# Editing an antibody against RidA

A tryptophan, with its broad aromatic ring, sits in a loop near the start of RidA, an enamine deaminase from Alphaproteobacteria. That loop, a partly charged helical stretch and the loops beside it form the site for a designed antibody Fv. All structures and outcomes here come from modelling, and none has been checked by experiment.

Target: MLKAVNAPGTEWPGLSQGVVMKGSGVFVSTGHVGTDASGEPIVSSLEDQVVAVFENLKATLAAADLDYSHVARMTCFVSNFEPETLAAIRKVRANYWNQECPPSSVMVQAALYDPRLVLEAEVIAVVP

Starting design: VH: EVQLVQSGAEVKKPGSSVKVSCKASGGTSKSYFISWVRQAPGQGLEWMGVIFVKSGSANYAQKFQGRVTITADESTSTAYMELSSLRSEDTAVYYCARDLVGVEVLVLGYWGQGTLVTVSS VL: NFMLTQPHSVSESPGKTVTISCTRSSGDLGFDAFQWYQQRPGSAPTTVIYEYSDRPSGVPDRFSGSIDSSSNSASLTISGLKTEDEADYYCQSEEFGVVYVVFGGGTKLTVL

Structure prediction before any mutation:
């Protein structure tokens, strides 16, 4: 069970300032990148690579009997830290996030281990 | 589809107050913002403030601080803007606008039809 | 606090391209989102661009948005101008950290 918590006047569209988790446990993922089933970075477009990050995370969540409605926090590491790149990431992730209780979020610049990668993301989720 | 329907035009005397309503319908989200924006005749858009409907938390433009109160009734999906101590300069069309769902910036994605408030002696 | 400055008016012929600028008076433009609204006479505004370059459903792709960090400005470009594009155009941004909206002064586009 997730509850978004915002100090008065700090509400922001499409994200939560904090999220309280109440459940039997906490799930913490590793960093996920935009690779295909063979482990190759997807380079057809920025959007395709970002979709692959979210689909790879979806598979990891499903292995724990979870989905994006259980996600309390997402951390994004972005190699090409430009406003247009961040906007594209937010546009794709809006299709996965629970808009009624969106996760808390941070995006920061980081060098990733392969120069073809744009995004690495990890999540924290509640176990019911 | 999201629709915003505002209350009807009003004629007011200086020194009085006006309260405009904005009823939101359609859409599936219950977590949204309502902004109030006014436009004096022949002038540009002027943001007055915003409310997060679910919590009732509001932020106001500095120009209107102390004269404007924005409230919301989540159960009826209705927001209200009350402007007090009216002057002739407050004659304007008052719009409500709702944010665009699934975006992490405030986008005034849906607009009401506007409410003309005329302040005359 | 900052201001958004737009040209008061621009004009161009049907079929041509026009660019409307929006300059922020202070702060780093590179991380602030910009929205663009079209308002025809007697009508409520409508969104044509959000978050720099995204278009809501129903907005034709001849409307495009961009930023130029070196000049601290955002731009709306309308290609293949049609007479129906004649309207007032407003840029909008917000303060970072709290929801506080700033509009530009508006630009009247005339299609001659």
């Amino acid at each position: 069970m997730l509850k978004a918590v915002n100090a008065p006047g700090t509400e922001w569209p499409g994200l939560s300032q904090g999220v309280v988790m109440k459940g039997s446990g906490v799930f913490v993922s590793t960093g996920h990148v935009g690779t295909d089933a063979s482990g190759e970075p997807i380079v057809s477009s920025l959007e395709d690579q970002v979709v692959a990050v979210f689909e790879n995370l979806k598979a990891t969540l499903a292995a724990a009997d979870l989905d994006y409605s259980h996600v309390a926090r997402m951390t994004c590491f972005v190699s090409n830290f430009e406003p247009e790149t961040l906007a594209a990431i937010r546009k794709v992730r809006a299709n996965y996030w629970n808009q009624e209780c969106p996760p808390s979020s941070v995006m920061v610049q980081a060098a990733l281990y392969d120069p073809r990668l744009v995004l690495e993301a990890e999540v924290i989720a509640v176990v019911p | 589809e999201v629709q915003l329907v505002q209350s009807g035009a009003e004629v007011k005397k200086p020194g009085s107050s006006v309260k405009v309503s904005c009823k939101a319908s359609g859409g599936t989200s219950k977590s949204y913002f309502i902004s109030w924006v006014r436009q004096a005749p022949g002038q540009g858009l002027e943001w007055m403030g915003v409310i997060f409907v679910k919590s009732g938390s509001a932020n106001y433009a500095q120009k209107f601080q102390g004269r404007v109160t924005i409230t919301a009734d989540e159960s009826t999906s209705t927001a209200y803007m009350e402007l007090s101590s009216l002057r002739s300069e407050d004659t304007a069309v008052y719009y409500c606008a709702r944010d665009l769902v699934g975006v992490e910036v405030l986008v005034l994605g849906y607009w009401g039809q506007g409410t003309l408030v005329t302040v005359s002696s | 606090n900052f201001m958004l400055t737009q040209p008061h008016s621009v004009s161009e012929s049907p079929g041509k391209t026009v660019t409307i600028s929006c300059t922020r008076s202070s702060g780093d433009l590179g991380f602030d989102a910009f929205q663009w609204y079209q308002q025809r006479p007697g009508s409520a505004p409508t969104t044509v661009i959000y978050e720099y370059s995204d278009r809501p459903s129903g907005v034709p792709d001849r409307f495009s948005g961009s930023i130029d960090s070196s000049s601290n400005s955002a731009s709306l470009t309308i290609s293949g101008l049609k007479t129906e594009d004649e309207a007032d155009y407003y840029c909008q941004s917000e303060e970072f950290g709290v929801v506080y909206v700033v509009f530009g002064g508006g630009t009247k586009l005339t299609v001659l």

Numbering is sequential along each chain. Antibody residues are marked VH or VL, and unmarked residues belong to RidA.

## Threonine in place of VL Glu94

What does a smaller, neutral residue do in CDR-L3?

Prediction: The edit is advantageous, and this variant becomes the current lead. Both side chains lie against Trp12, so the gain may come from removing a charge beside its ring.

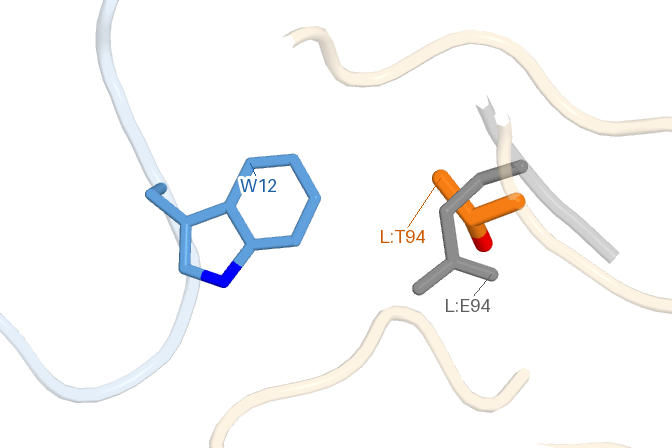
Threonine (orange) in place of VL Glu94 (gray), beside target Trp12 (blue). Here and below, any dashes link polar atoms that lie close in one sampled model; some don't hold up in repeat predictions, and the text doesn't count them.

## Alanine in place of VL Pro56

Does this CDR-L2 proline matter?

Prediction: Alanine is tolerated but not kept. Neither residue makes steady contact with RidA, although VL Thr94 loses its packing against Trp12.

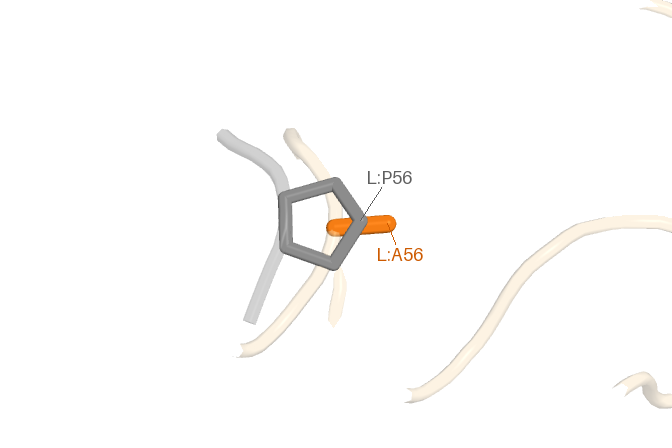
Alanine in place of VL Pro56, with no target residue nearby.

## Aspartate in place of VH Ser31, phenylalanine in place of VH Leu106, valine in place of VL Thr94

How do edits across three loops combine?

Prediction: They are damaging. VH Ser31's hydrogen bonds to Glu100 disappear, as do those from VH Ser29 and VH Lys30. The phenylalanine and valine preserve contacts with Pro13 and Trp12, respectively. Repulsion between aspartate and Glu100 is a plausible cause, though no variant isolates it.

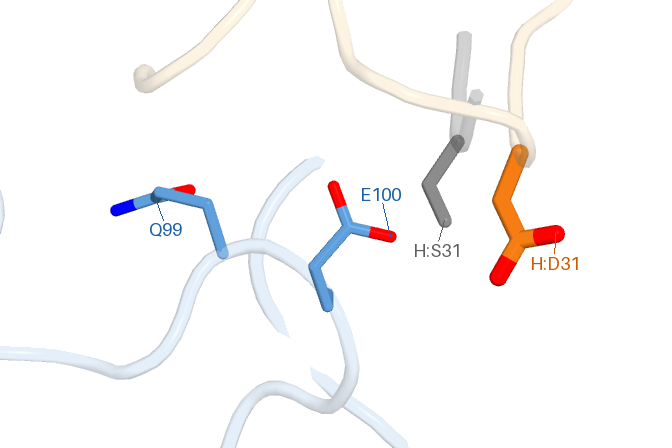
Aspartate in place of VH Ser31, near Gln99 and Glu100.

## Asparagine in place of VH Ser29, lysine in place of VH Ser57

What happens when two serines grow longer?

Prediction: The pair is strongly damaging. Asparagine bonds to the Gln99 backbone instead of Glu100. Lysine rests against Gly9, giving up serine's hydrogen bonds to that backbone and to Glu11. VH Ser31 also loses a bond to Glu100, suggesting a disrupted polar network.

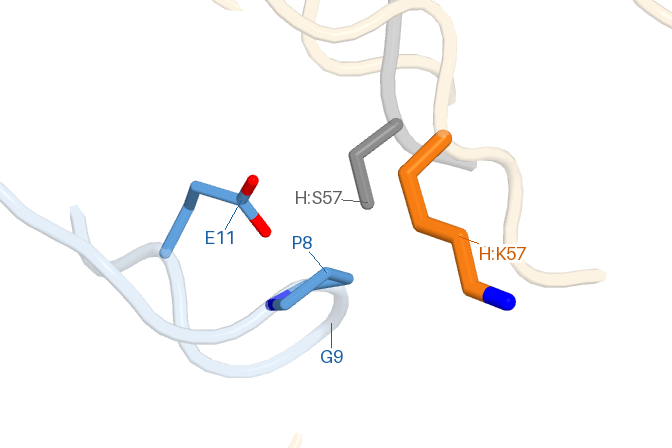
Lysine in place of VH Ser57, near Pro8, Gly9 and Glu11.

## Tyrosine in place of VH Ser29

How does a ring fare in CDR-H1?

Prediction: It is tolerated, and the current lead stands. Tyrosine trades a hydrogen bond to Glu100 for packing against Gln99 and Glu100, which may compensate.

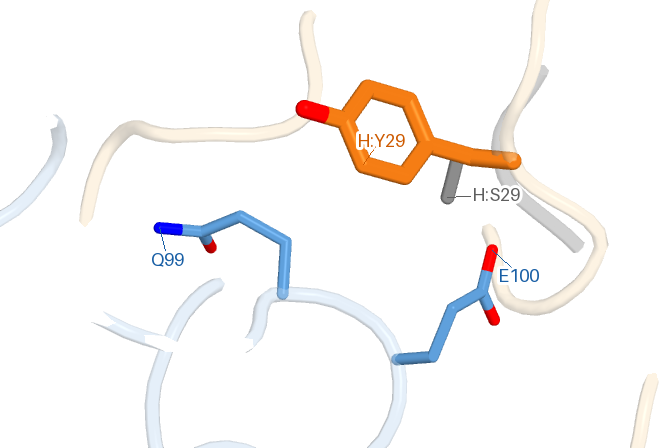
Tyrosine in place of VH Ser29, beside Gln99 and Glu100.

## Proline in place of VL Val99, asparagine in place of VL Tyr100

What follows from changing these CDR-L3 neighbors?

Prediction: The edits are tolerated but not carried forward. Valine sits against Trp12, whereas proline only grazes Gly9, Glu11 and Trp12. Neither tyrosine nor asparagine steadily engages RidA.

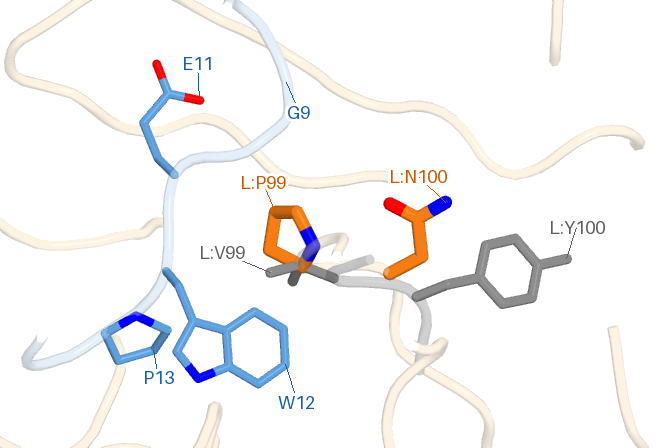
Proline in place of VL Val99 and asparagine in place of VL Tyr100, near Gly9, Glu11 and Trp12.

## Glycine in place of VH Ser31, leucine in place of VH Phe52, isoleucine in place of VL Phe31

How does the interface respond to smaller side chains?

Prediction: The combination is severely damaging. In the current lead, the serine bonds to Glu100, VH Phe52 meets Glu11, and VL Phe31 meets Phe81 and Leu86. The variant cannot be placed reliably on RidA, perhaps because three patches are trimmed at once.

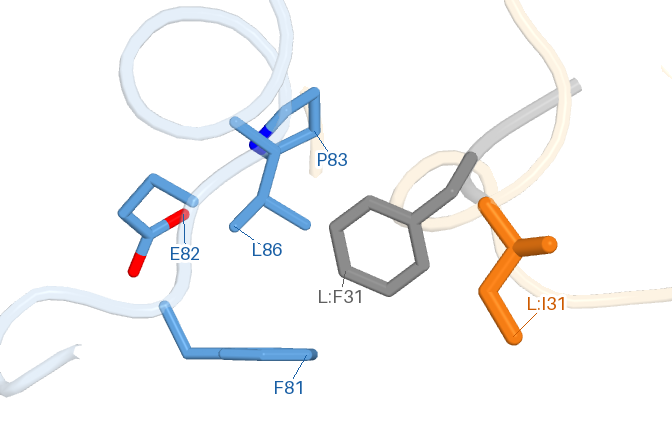
Isoleucine in place of VL Phe31, near Phe81, Pro83 and Leu86.

## Asparagine in place of VH Phe52, glutamine in place of VH Glu104

Can amides stand in for a ring and an acid?

Prediction: Together they are strongly damaging, leaving no dependable bound arrangement. VH Glu104 in CDR-H3 forms a salt bridge with Arg93, lies against Gly14 and Arg90, and makes a backbone hydrogen bond to Trp12. Neutral glutamine cannot form that bridge, but losing the ring against Glu11 may also matter.

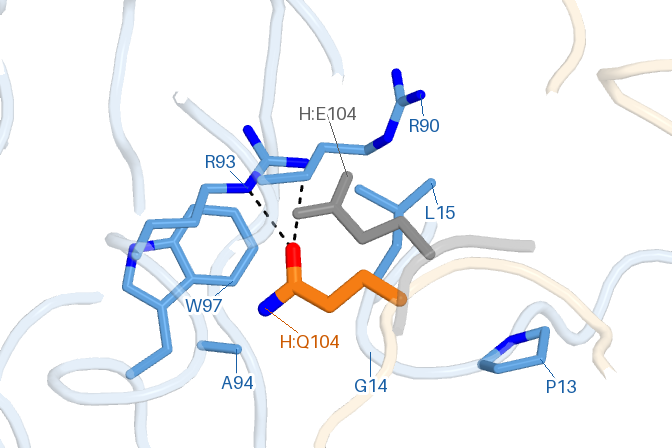
Glutamine in place of VH Glu104, near Gly14, Arg90 and Arg93.

## Isoleucine in place of VH Thr28, arginine in place of VH Glu104

What does a charge reversal do alongside a CDR-H1 edit?

Prediction: The effect is severely damaging, and the variant's contacts are uncertain. VH Thr28 has no steady contact to lose, while arginine would bring positive charge toward Arg90 and Arg93. Repulsion is the likelier explanation.

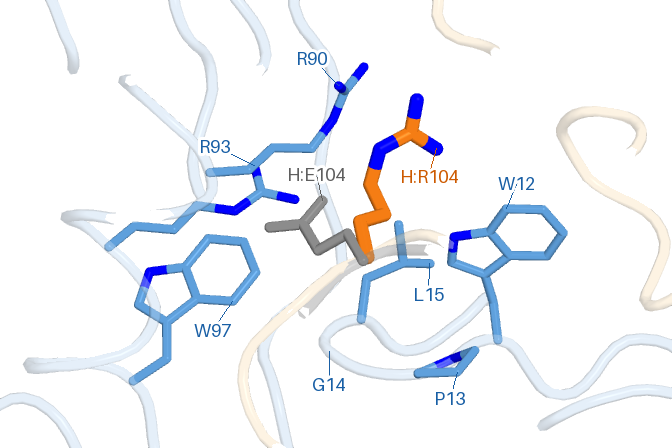
Arginine in place of VH Glu104, near Trp12, Arg90 and Arg93.

## Proline in place of VH Val101, alanine in place of VL Gly30, isoleucine in place of VL Val101

How do these nonpolar swaps add up?

Prediction: They are damaging overall. Proline loses valine's contact with Gln99 and may reshape CDR-H3. Alanine settles against Pro83, which glycine only brushes, and isoleucine, like its predecessor, has no steady contact. Their separate effects are unresolved.

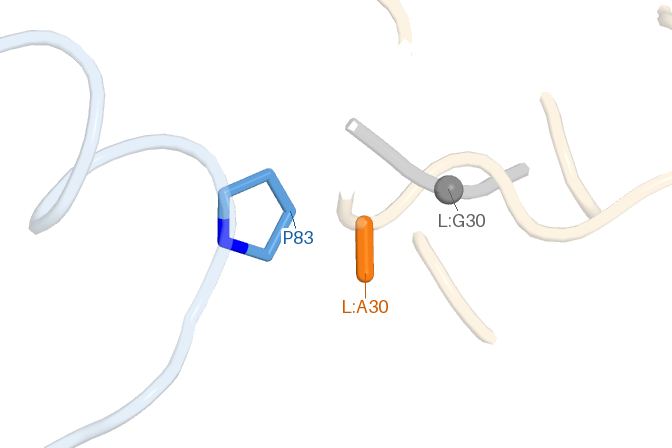
Alanine in place of VL Gly30, beside Pro83.

## Lysine in place of VH Asp99, threonine in place of VL Tyr52

What if CDR-H3 flips a charge while CDR-L2 takes a smaller residue?

Prediction: This is strongly damaging, with no trustworthy placement on RidA. The aspartate only skims Pro13, while the tyrosine covers Pro83 and Ala87. Lost helix packing or a disturbed CDR-H3 could be responsible.

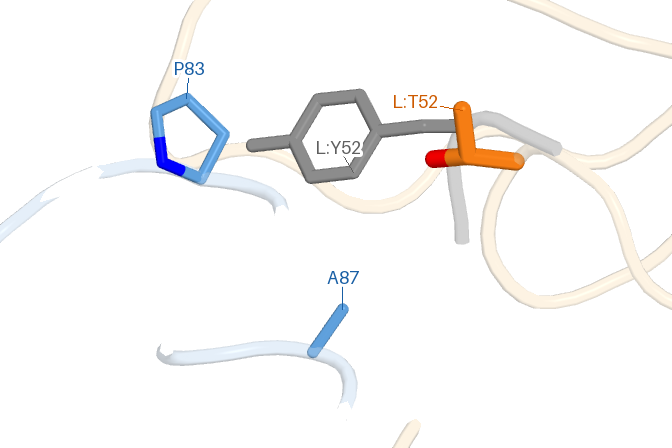
Threonine in place of VL Tyr52, near Pro83 and Ala87.

## Threonine in place of VH Val105, proline in place of VL Ala33, methionine in place of VL Gly97

What comes of edits that add bulk near the tryptophan?

Prediction: The set is advantageous and becomes the current lead. Where glycine merely grazes Trp12, methionine presses against it and Leu15, and VL Phe96 also gains contact with Trp12. Threonine lightly touches Trp12 and Pro13, while proline has no steady contact. Better nonpolar coverage is a reasonable inference, but the credit belongs to the set.

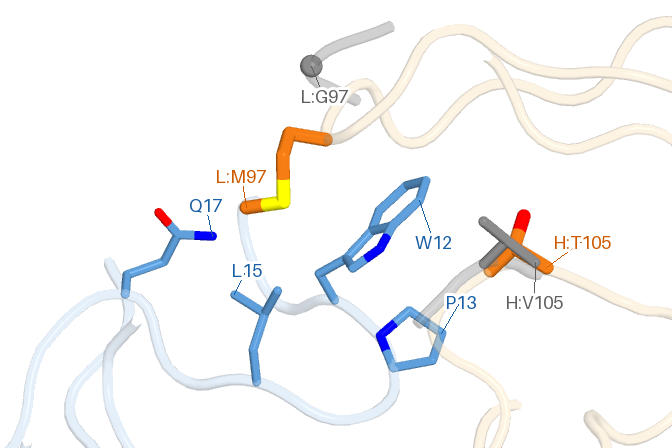
Methionine in place of VL Gly97 and threonine in place of VH Val105, near Trp12, Pro13 and Leu15.

## Serine in place of VH Gly102, tyrosine in place of VH Thr105, glutamate in place of VL Phe96

How do these changes suit the two CDR3 loops?

Prediction: They are severely damaging, and no reliable complex emerges. Glutamate puts a charge where phenylalanine meets nonpolar Trp12 and Leu15. Both VH positions previously touch RidA only lightly, but larger residues might crowd it.

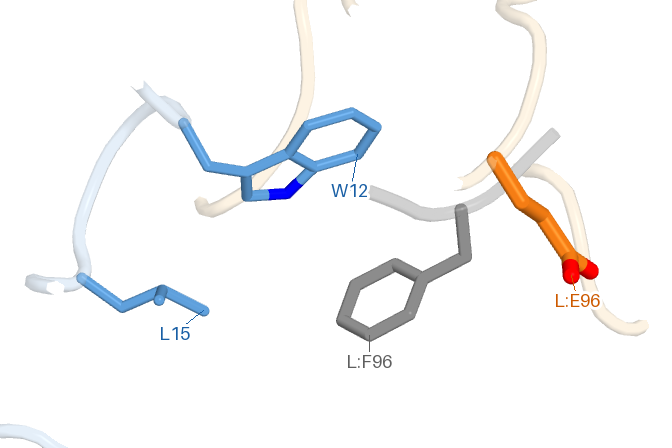
Glutamate in place of VL Phe96, near Trp12 and Leu15.

## Arginine in place of VH Glu104, isoleucine in place of VH Thr105

How does arginine fare with a nonpolar neighbor?

Prediction: This pairing is strongly damaging, leaving the antibody's position unresolved. Every variant that replaces VH Glu104 fares badly, which points to its Arg93 salt bridge, although each carries a second edit.

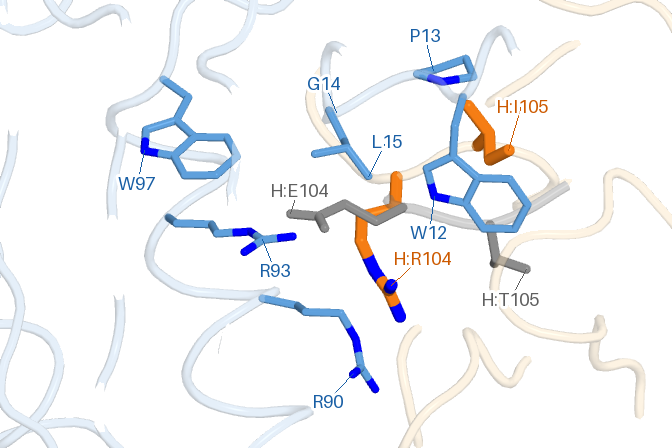
Arginine in place of VH Glu104 and isoleucine in place of VH Thr105, near Trp12, Arg90 and Arg93.

## Alanine in place of VL Gly30, proline in place of VL Val99

What happens when these previously tried edits meet?

Prediction: They are advantageous together, giving a new current lead. Alanine's methyl group can reach Pro83, and VL Tyr52 and framework VL Ile67 gain helix contacts. Proline again loosens contact with Trp12. Closer helix packing may explain the gain, but alanine also appears in a damaging variant, so neither edit earns sole credit.

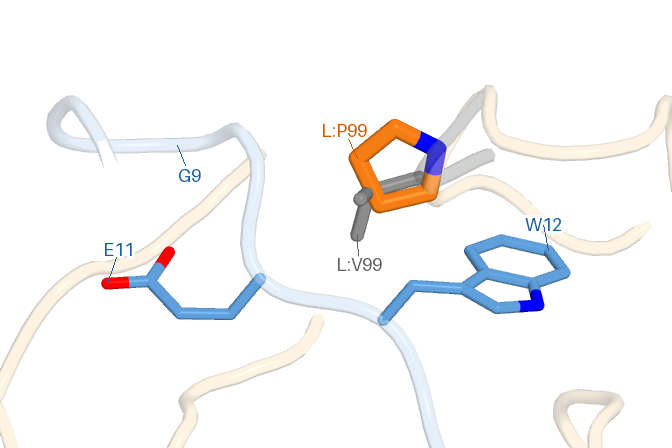
Proline in place of VL Val99, near Gly9, Glu11 and Trp12.

## Glutamate in place of VL Asp54

Does the length of this CDR-L2 acid matter?

Prediction: The longer side chain is tolerated but not adopted. Both acids lie against Lys91 and form a salt bridge with it, so either length appears to serve.

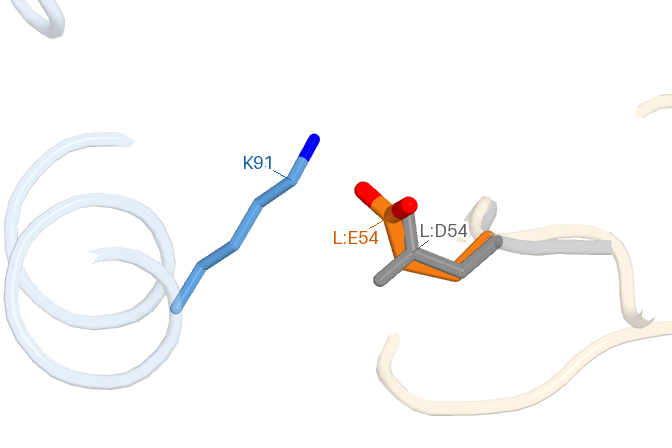
Glutamate in place of VL Asp54, beside Lys91.

## What RidA wants from a binder

The best design carries VH Thr105 with VL Ala30, VL Pro33, VL Thr94, VL Met97 and VL Pro99. It is predicted to be far better than the start, with moderate confidence in its interface.

Final design: VH: EVQLVQSGAEVKKPGSSVKVSCKASGGTSKSYFISWVRQAPGQGLEWMGVIFVKSGSANYAQKFQGRVTITADESTSTAYMELSSLRSEDTAVYYCARDLVGVETLVLGYWGQGTLVTVSS VL: NFMLTQPHSVSESPGKTVTISCTRSSGDLAFDPFQWYQQRPGSAPTTVIYEYSDRPSGVPDRFSGSIDSSSNSASLTISGLKTEDEADYYCQSTEFMVPYVVFGGGTKLTVL

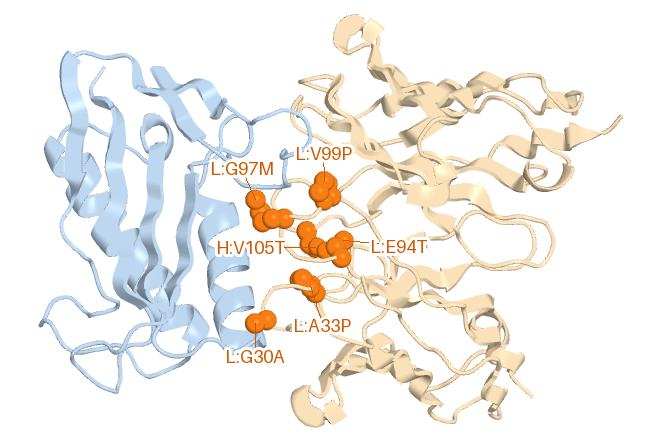
The final complex, with RidA pale blue, the antibody pale orange and changed side chains as orange spheres.

Around Trp12, Pro13 and Leu15, the predictions favor uncharged, mostly nonpolar side chains such as VH Phe33, VH Leu106, VL Thr94 and VL Met97. Around Phe81, Pro83 and Ala87, they favor the rings of VL Phe31 and VL Tyr52 alongside small VL Ala30.

For the polar patches, they favor short hydrogen-bonding residues, with VH Ser31 facing Glu100 and VH Ser55 and VH Ser57 facing Glu11, which VH Phe52 also covers. Acids match the helix's positive charges: VH Glu104 with Arg93, VL Glu51 with Arg90, and VL Asp54 with Lys91.

The cautions come mostly from combined edits. The predictions argue against removing the charge of VH Glu104, placing acids beside Trp12 or Glu100, lengthening VH Ser57, and shrinking the aromatic residues that contact the target.